# Minibinder variants against odorant-binding protein 76a

Odorant-binding protein 76a (isoform A) is a small helical protein of the olfactory system in *Sophophora* fruit flies. The site considered here is mostly helical and mixes hydrophobic side chains with polar and basic ones.

Target sequence: MNQWVIAIILQAMGLLLRDPVSAMTMDQFTTSLDTLRAGCAPKFKIEPATLDRLRMGDFSQEATQDVMCYAKCICLMVGTVNKKGDFNAAKAIAQLPHLVPAELLDVSTRAINACKDEYKNYKDSCEKVYKTAKCVGANGEGKLMFP

Starting three-helix minibinder: NRIEEQFEAAEKFRAGILEVAFNLETMPREEIDRRLEELDEVLERIDETLEEIEEELEHHHHDDDDEERFEEVLQIFIGMRIAFHILAQYVENQ

Modelled complex:
């Protein structure tokens, strides 16, 4: 039995066990980003330095298909896109209190609203999601982090 | 009520994930694949129901208790969705 996968599954489920009245801390947020990355990154060939840049909201480098599909894997897992890569901004905003610390709620909401139609400019499902994430990062005022 | 029904759905979904996860070494691969497909279909229906409830709350006056309970169940399903996709990816890589 592979105990590490069971531990990760239980950790993801632990997002449920937080007291909903308590605000998410920055440490809990960072842990959640690491959990999401662990769920998707092994599937793709992505340089660690590229993942470091994405974490900091830096989408300036030309993305490979692997990087774009990594972004789709993340957003499918969170549930903000469908299998076609279509972004659901209303759902993303509704989920924000459970995914980001309170201090990031306002900037995240503004960035999502600014980018809600970005996916409509592309046909490839991975590109739709990646370009949406890039748009959100660009509108994040230097404060937003990607898994 | 519809919100409380989702808490029961969450418990069933969680149990389904864990039944597969704890029995990966003994459960036949065909059964694992079938159960994961069923969980994926259940998750789609749950997500649709949660979107309906959210829209209903947005368009109707309601008390703070309903909003708080919905936020609680929404948080539960975010974690369950992540756990399900991690399990599914693990099985795919085996």
């Amino acid at each position: 039995m592979n105990q590490w996968v069971i531990a990760i599954i239980l950790q993801a489920m632990g997002l449920l066990l937080r007291d909903p009245v308590s605000a998410m801390t920055m440490d809990q947020f960072t842990t959640s980003l690491d959990t999401l990355r662990a769920g998707c990154a092994p599937k793709f060939k992505i340089e660690p330095a590229t993942l470091d840049r994405l974490r900091m909201g830096d989408f300036s480098q030309e993305a490979t298909q692997d990087v774009m599909c990594y972004a789709k894997c993340i957003c499918l897992m969170v549930g903000t896109v469908n299998k076609k890569g279509d972004f659901n901004a209303a759902k993303a905003i509704a989920q924000l209190p459970h995914l980001v610390p309170a201090e990031l709620l306002d900037v995240s909401t503004r960035a999502i609203n600014a980018c809600k139609d970005e996916y409509k400019n592309y046909k490839d499902s991975c590109e739709k999601v990646y370009k949406t994430a890039k748009c959100v990062g660009a509108n994040g005022e230097g404060k937003l982090m990607f898994p | 009520n519809r919100i409380e029904e989702q808490f029961e759905a969450a418990e069933k979904f969680r149990a389904g994930i864990l039944e597969v996860a704890f029995n990966l070494e003994t459960m036949p691969r065909e059964e694992i694949d079938r159960r994961l497909e069923e969980l994926d279909e259940v998750l789609e229906r749950i997500d649709e129901t949660l979107e309906e409830i959210e829209e209903e709350l947005e368009h109707h006056h309601h008390d703070d208790d309903d909003e708080e309970r919905f936020e609680e169940v929404l948080q539960i399903f975010i974690g369950m969705r992540i756990a399900f996709h991690i399990l599914a990816q693990y099985v795919e890589n085996q």

All structures and effects below are predicted by computer models, and none has been checked in the laboratory. Each variant is made from the current lead, the best binder so far, and compared with it.

## I82F

Binder Ile82 lies in helix 3. Its contacts are unknown, since the starting design cannot be placed reliably on the target. Phenylalanine here is predicted to diminish binding. Placement stays uncertain, so excess bulk is only a possible explanation.

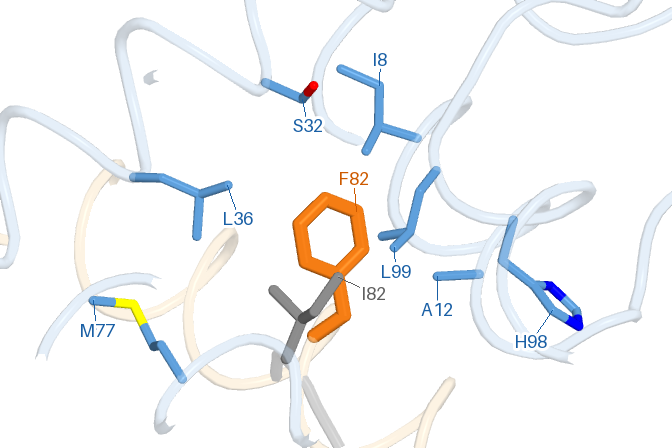
I82F near target Leu36 and Met77, with the old side chain gray, the new one orange and target residues blue. Dashes in these pictures mark polar contacts in a single prediction; the text counts only contacts that most of the models share.

## D47N/E71R/A83L

These mutations neutralize Asp47 in helix 2 and, in helix 3, reverse the charge of Glu71 and enlarge Ala83. None has known partners. The combination is predicted to be damaging, and there is no dependable structure to show why.

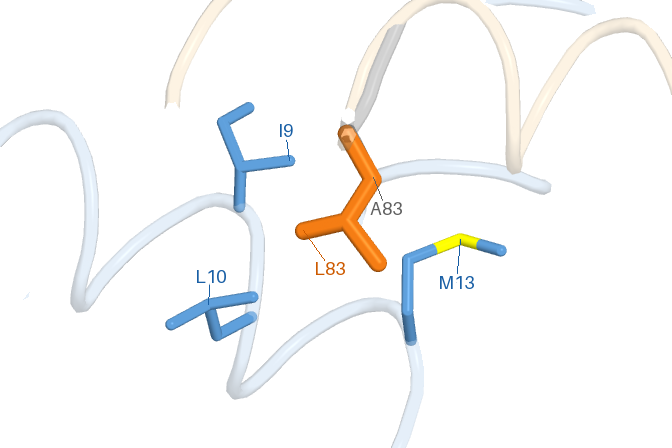
A83L beside target Ile9, Leu10 and Met13, with the old binder laid onto the new pose.

## L18I/Q75L/M80Q

Leu18 in helix 1 becomes its isomer, while helix 3 trades polar for hydrophobic at Gln75 and the reverse at Met80. Their original contacts are undefined. The set is predicted to be tolerated, but brings neither a gain nor a settled pose and is not kept.

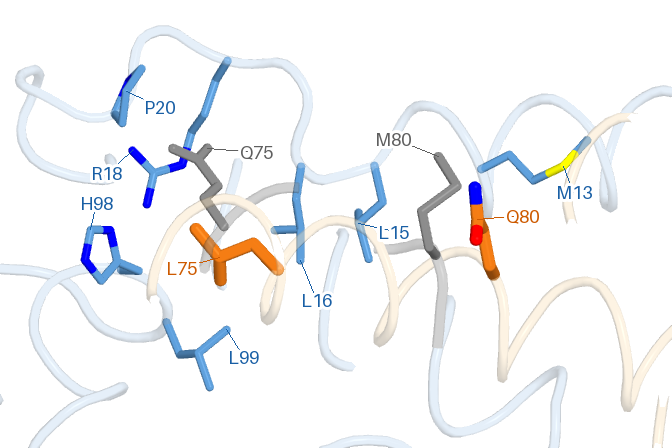
Q75L/M80Q with target Met13, Leu16, Pro20 and His98.

## R81I

Arg81 in helix 3, also without assigned partners, gives way to a shorter, uncharged residue. This is predicted to diminish binding. The complex remains unresolved, but arginine's reach or polar tip may matter.

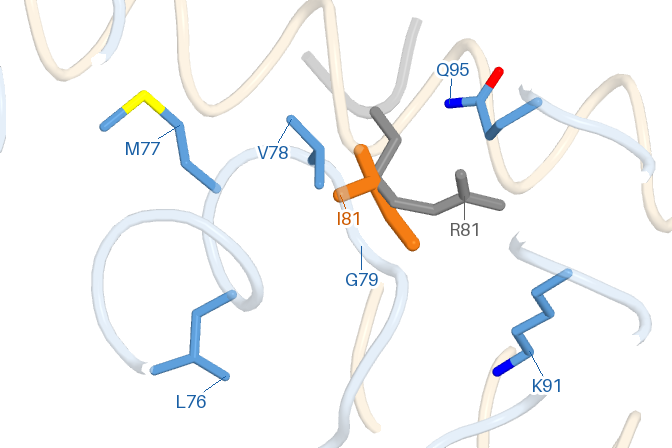
R81I among target Val78, Gly79, Lys91 and Gln95.

## R14W/Q75N/R81L

Arg14 in helix 1 and Arg81 both turn hydrophobic, and Gln75 shortens, again with no starting contacts to consult. The variant is predicted to be damaging and has no reliable placement. That fits a preference for Arg81, although the other mutations could contribute.

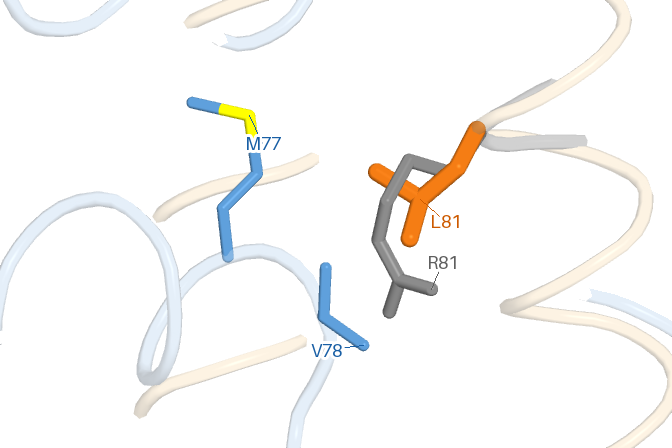
R81L near target Met77 and Val78, with the old binder superposed on the new pose.

## I78Q/A83F/Y90V

Along the still unplaced helix 3, Ile78 becomes polar, Ala83 gains a ring and Tyr90 loses one. Together they are predicted to diminish binding. No trustworthy contacts explain the loss, and the starting design remains the current lead.

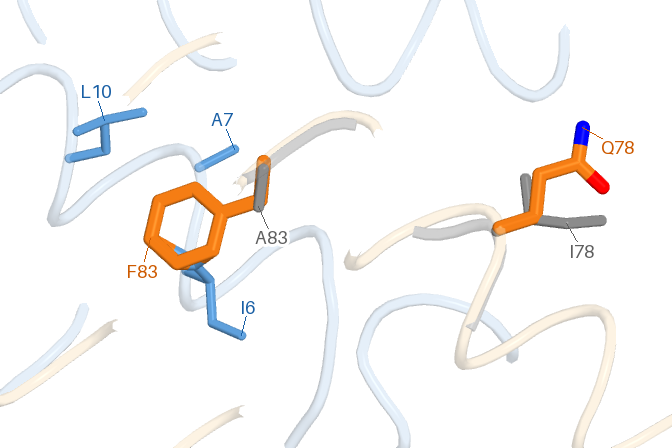
I78Q/A83F with target Ile6, Ala7 and Leu10, the old binder overlaid on the new pose.

## I76H/G79P

In helix 3, histidine replaces Ile76 and rigid proline replaces flexible Gly79, neither of which has established partners. The pair is predicted to boost binding greatly and becomes the current lead.

The binder now takes a defined position, with Pro79 against target Met13 and His76 lacking a persistent partner. Proline usually strains a helix, but here it may supply a compact hydrophobic surface or a useful bend. Neither mutation can be credited alone.

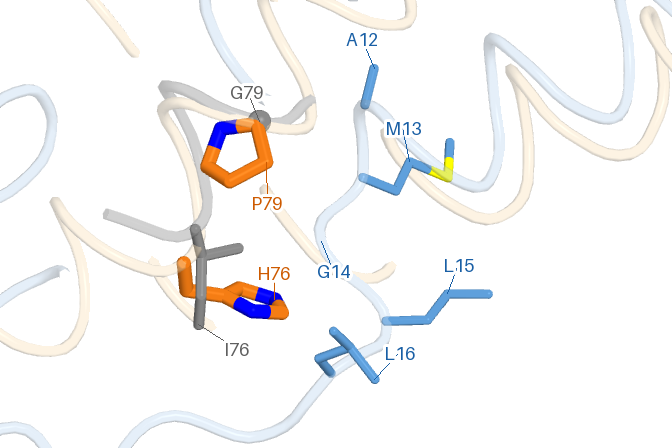
I76H/G79P beside target Ala12, Met13 and Leu16.

## E54R

Glu54 in helix 2 rests against target Ala94. Reversing its charge is predicted to be advantageous, and the mutation is carried forward.

Arg54 lies against target Ala90. Binder Glu51 gives up its salt bridge and packing with target Lys91 for a hydrogen bond to Asn88, and binder Leu74 leaves target Gln95. Arginine may offset the many acidic residues of helix 2, but this mixed exchange of contacts does not clearly explain the gain.

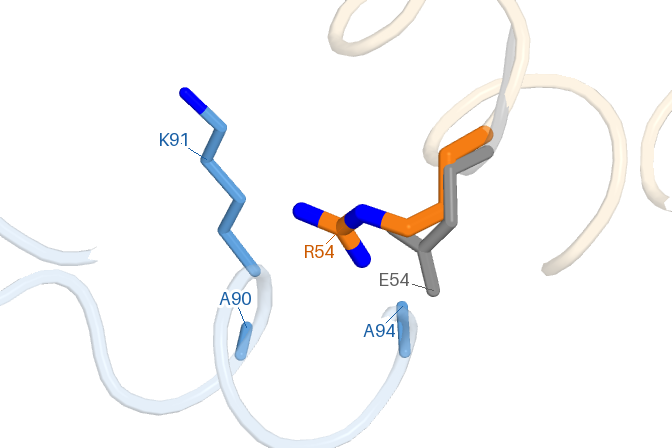
E54R with target Ala90, Lys91 and Ala94.

## L18P/E25M/N93D

In helix 1, Leu18 contacts target Met13 and Glu25 hydrogen-bonds to target Asn2. Near the end of helix 3, Asn93 grazes target Lys43. Replacing all three is predicted to be severely damaging. The defined pose disappears, plausibly because proline disrupts helix 1 and methionine cannot reproduce the hydrogen bond.

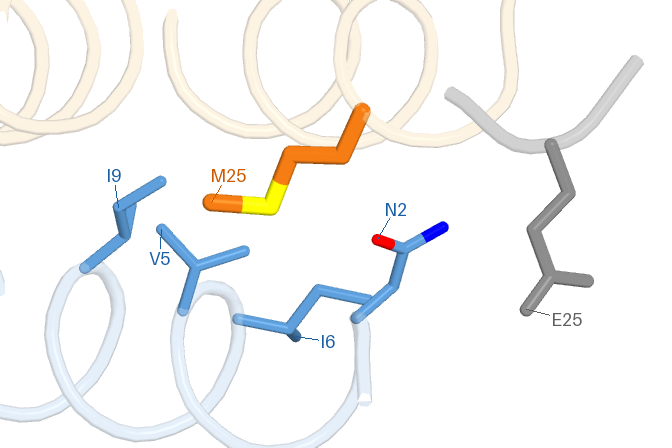
E25M near target Asn2, Val5 and Ile6, with the variant laid onto the earlier pose.

## E71N/P79E/I82Y

In the current lead, Glu71 hydrogen-bonds to target His98, Pro79 meets target Leu15 and Leu16, and Ile82 nestles against target Leu36 and Met77. The mutations are predicted to diminish binding sharply, leaving no credible pose. A carboxylate among leucines is probably costly, and tyrosine at 82 may be too large, as suspected for phenylalanine.

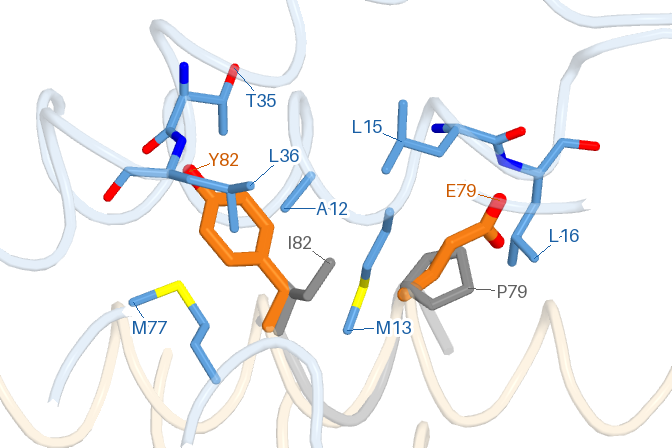
P79E/I82Y with target Leu15, Leu16, Leu36 and Met77, the variant superposed on the earlier pose.

## I17V/L18D/D47Y

Binder Ile17 and Leu18 both cover target Met13, while Asp47 forms a salt bridge with target Lys91. This variant is predicted to be highly damaging and can no longer be placed with confidence. Likely causes are a charge beside the hydrophobic methionine and the loss of the lysine's acidic partner.

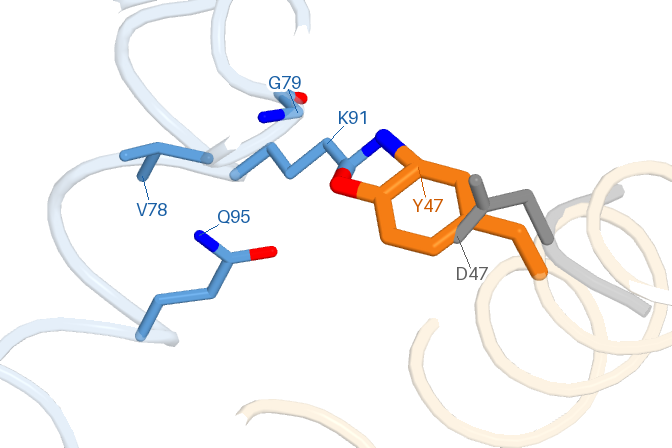
D47Y near target Lys91 and Gln95.

## F22L/H76I/N93A

Phe22 in helix 1 touches target Ile6, His76 now lies against target Leu16, and Asn93 skims target Lys43. The substitutions are predicted to leave binding about unchanged, so the current lead stands.

Leu22 still reaches Ile6, whereas Ile76 and Ala93 have no lasting partners. Elsewhere, packing is both gained and lost. Neither the ring at 22 nor histidine at 76 appears essential in this background.

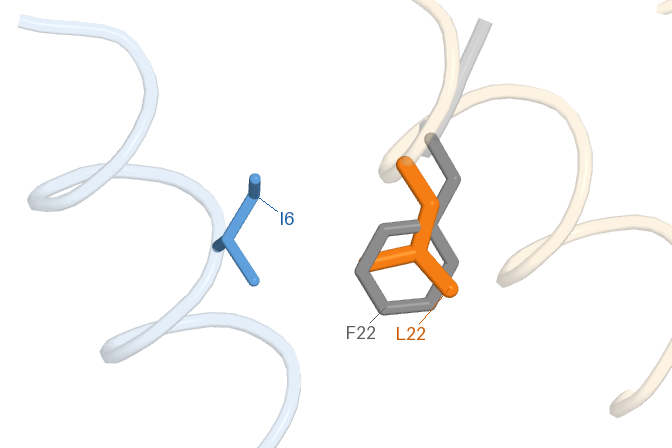
F22L against target Ile6.

## L74Y/R81P

Leu74 in helix 3 leans on target His98. Arg81 runs along target Val78 and Gly79, hydrogen-bonding to the Val78 backbone and to Gln95 despite the nearby positive charge of Lys91. Mutating both is predicted to diminish binding greatly.

The binder shifts, with Tyr74 only brushing target Lys91 and Ala94, and Pro81 scarcely reaching Met77. Binder Ile17, Phe22 and Asp40 lose their contacts with target Met13, Ile6 and Lys83, respectively. Proline cannot make arginine's hydrogen bonds and may also distort the helix here, though the tyrosine could share the blame.

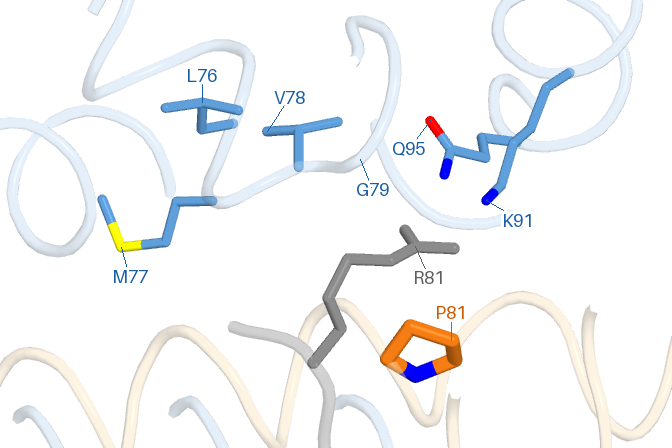
R81P with target Met77, Val78, Gly79 and Gln95.

## R81M

Methionine offers a long, flexible chain without the polar tip that links Arg81 to target Val78 and Gln95. The swap is predicted to be damaging.

Met81 keeps the packing along target Val78 and Gly79 but loses the hydrogen bonds. Binder His85 also loses contact with target Leu76, and Gln89 its bond to target Lys43. Arginine's polar contacts seem to outweigh any repulsion from Lys91, consistent with the earlier replacements at 81.

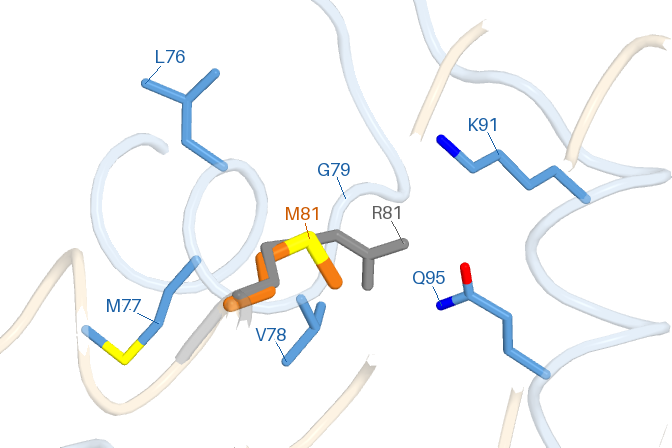
R81M beside target Val78, Gly79, Lys91 and Gln95.

## H85Y/Q89N/N93L

Toward the end of helix 3, His85 contacts target Leu76 and Met77. Gln89 touches target Cys73 and hydrogen-bonds to Lys43, which binder Asn93 only just reaches. This trio is predicted to boost binding and joins the current lead.

Tyr85 keeps the same partners. Asn89 retains the Lys43 bond and adds one to the backbone of target Gly39, while Leu93 settles against target Pro42 and Lys43. The shorter amide may fit the backbone better, and leucine suits a proline ring and lysine's hydrocarbon stem. Their separate contributions are unknown.

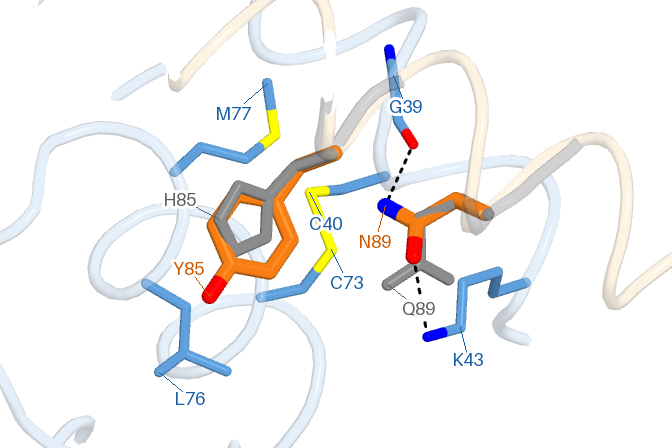
H85Y/Q89N with target Gly39, Lys43, Leu76 and Met77.

## P79G/M80L/I86V

Pro79 now sits against target Met13 and Leu16, Met80 against Met13, and Ile86 against target Ile8, Ile9 and Met77. These helix 3 mutations are predicted to be tolerated without benefit, and are not kept.

Gly79 makes only glancing contacts, Leu80 still meets Met13, and Val86 retains Ile8 and Ile9. Binder Gln75 gains packing and a backbone hydrogen bond with target Leu16, perhaps compensating. Proline at 79 thus seems dispensable in this setting.

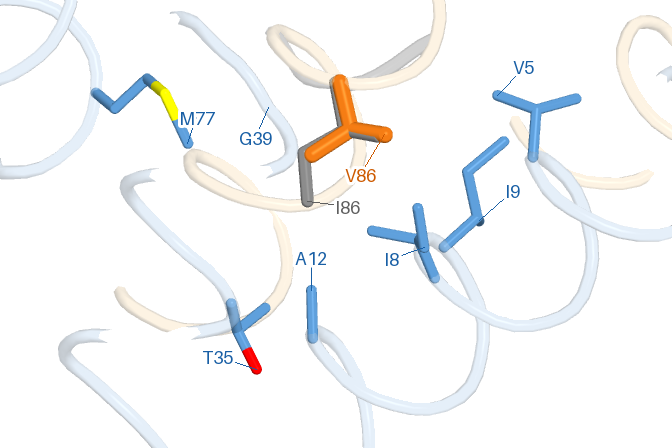
I86V near target Ile8, Ile9 and Met77.

## The resulting design and what the target favors

The best design carries E54R/I76H/G79P/H85Y/Q89N/N93L and is predicted to bind far better than the start.

Final sequence: NRIEEQFEAAEKFRAGILEVAFNLETMPREEIDRRLEELDEVLERIDETLEEIREELEHHHHDDDDEERFEEVLQHFIPMRIAFYILANYVELQ

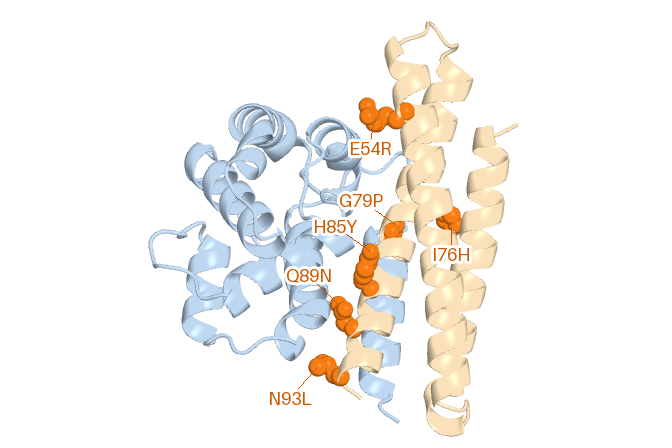
The final complex, with the target pale blue, the binder pale orange and side chains that differ from the start as orange spheres.

The predictions favor an interface carried by a largely hydrophobic face of helix 3. Binder Ile78, Ile82, Tyr85 and Ile86 cover target Ile8, Ile9, Leu36, Leu76, Met77 and Leu99, while nonpolar residues at binder positions 17, 18, 79, 80 and 83 surround target Met13.

Among polar residues, binder Arg81 has the clearest support, bonding to target Val78 and Gln95. Acidic binder residues at 40, 44 and 47 pair with target Lys83 and Lys91. A short amide at 89 and leucine at 93, introduced together with Tyr85, suit the target surface around Gly39, Pro42 and Lys43.

The predictions disfavor replacing Arg81 or putting an aromatic ring at 82. Combined mutations also suggest avoiding negative charge at 18 or 79, proline at 18, and loss of the acid at 47.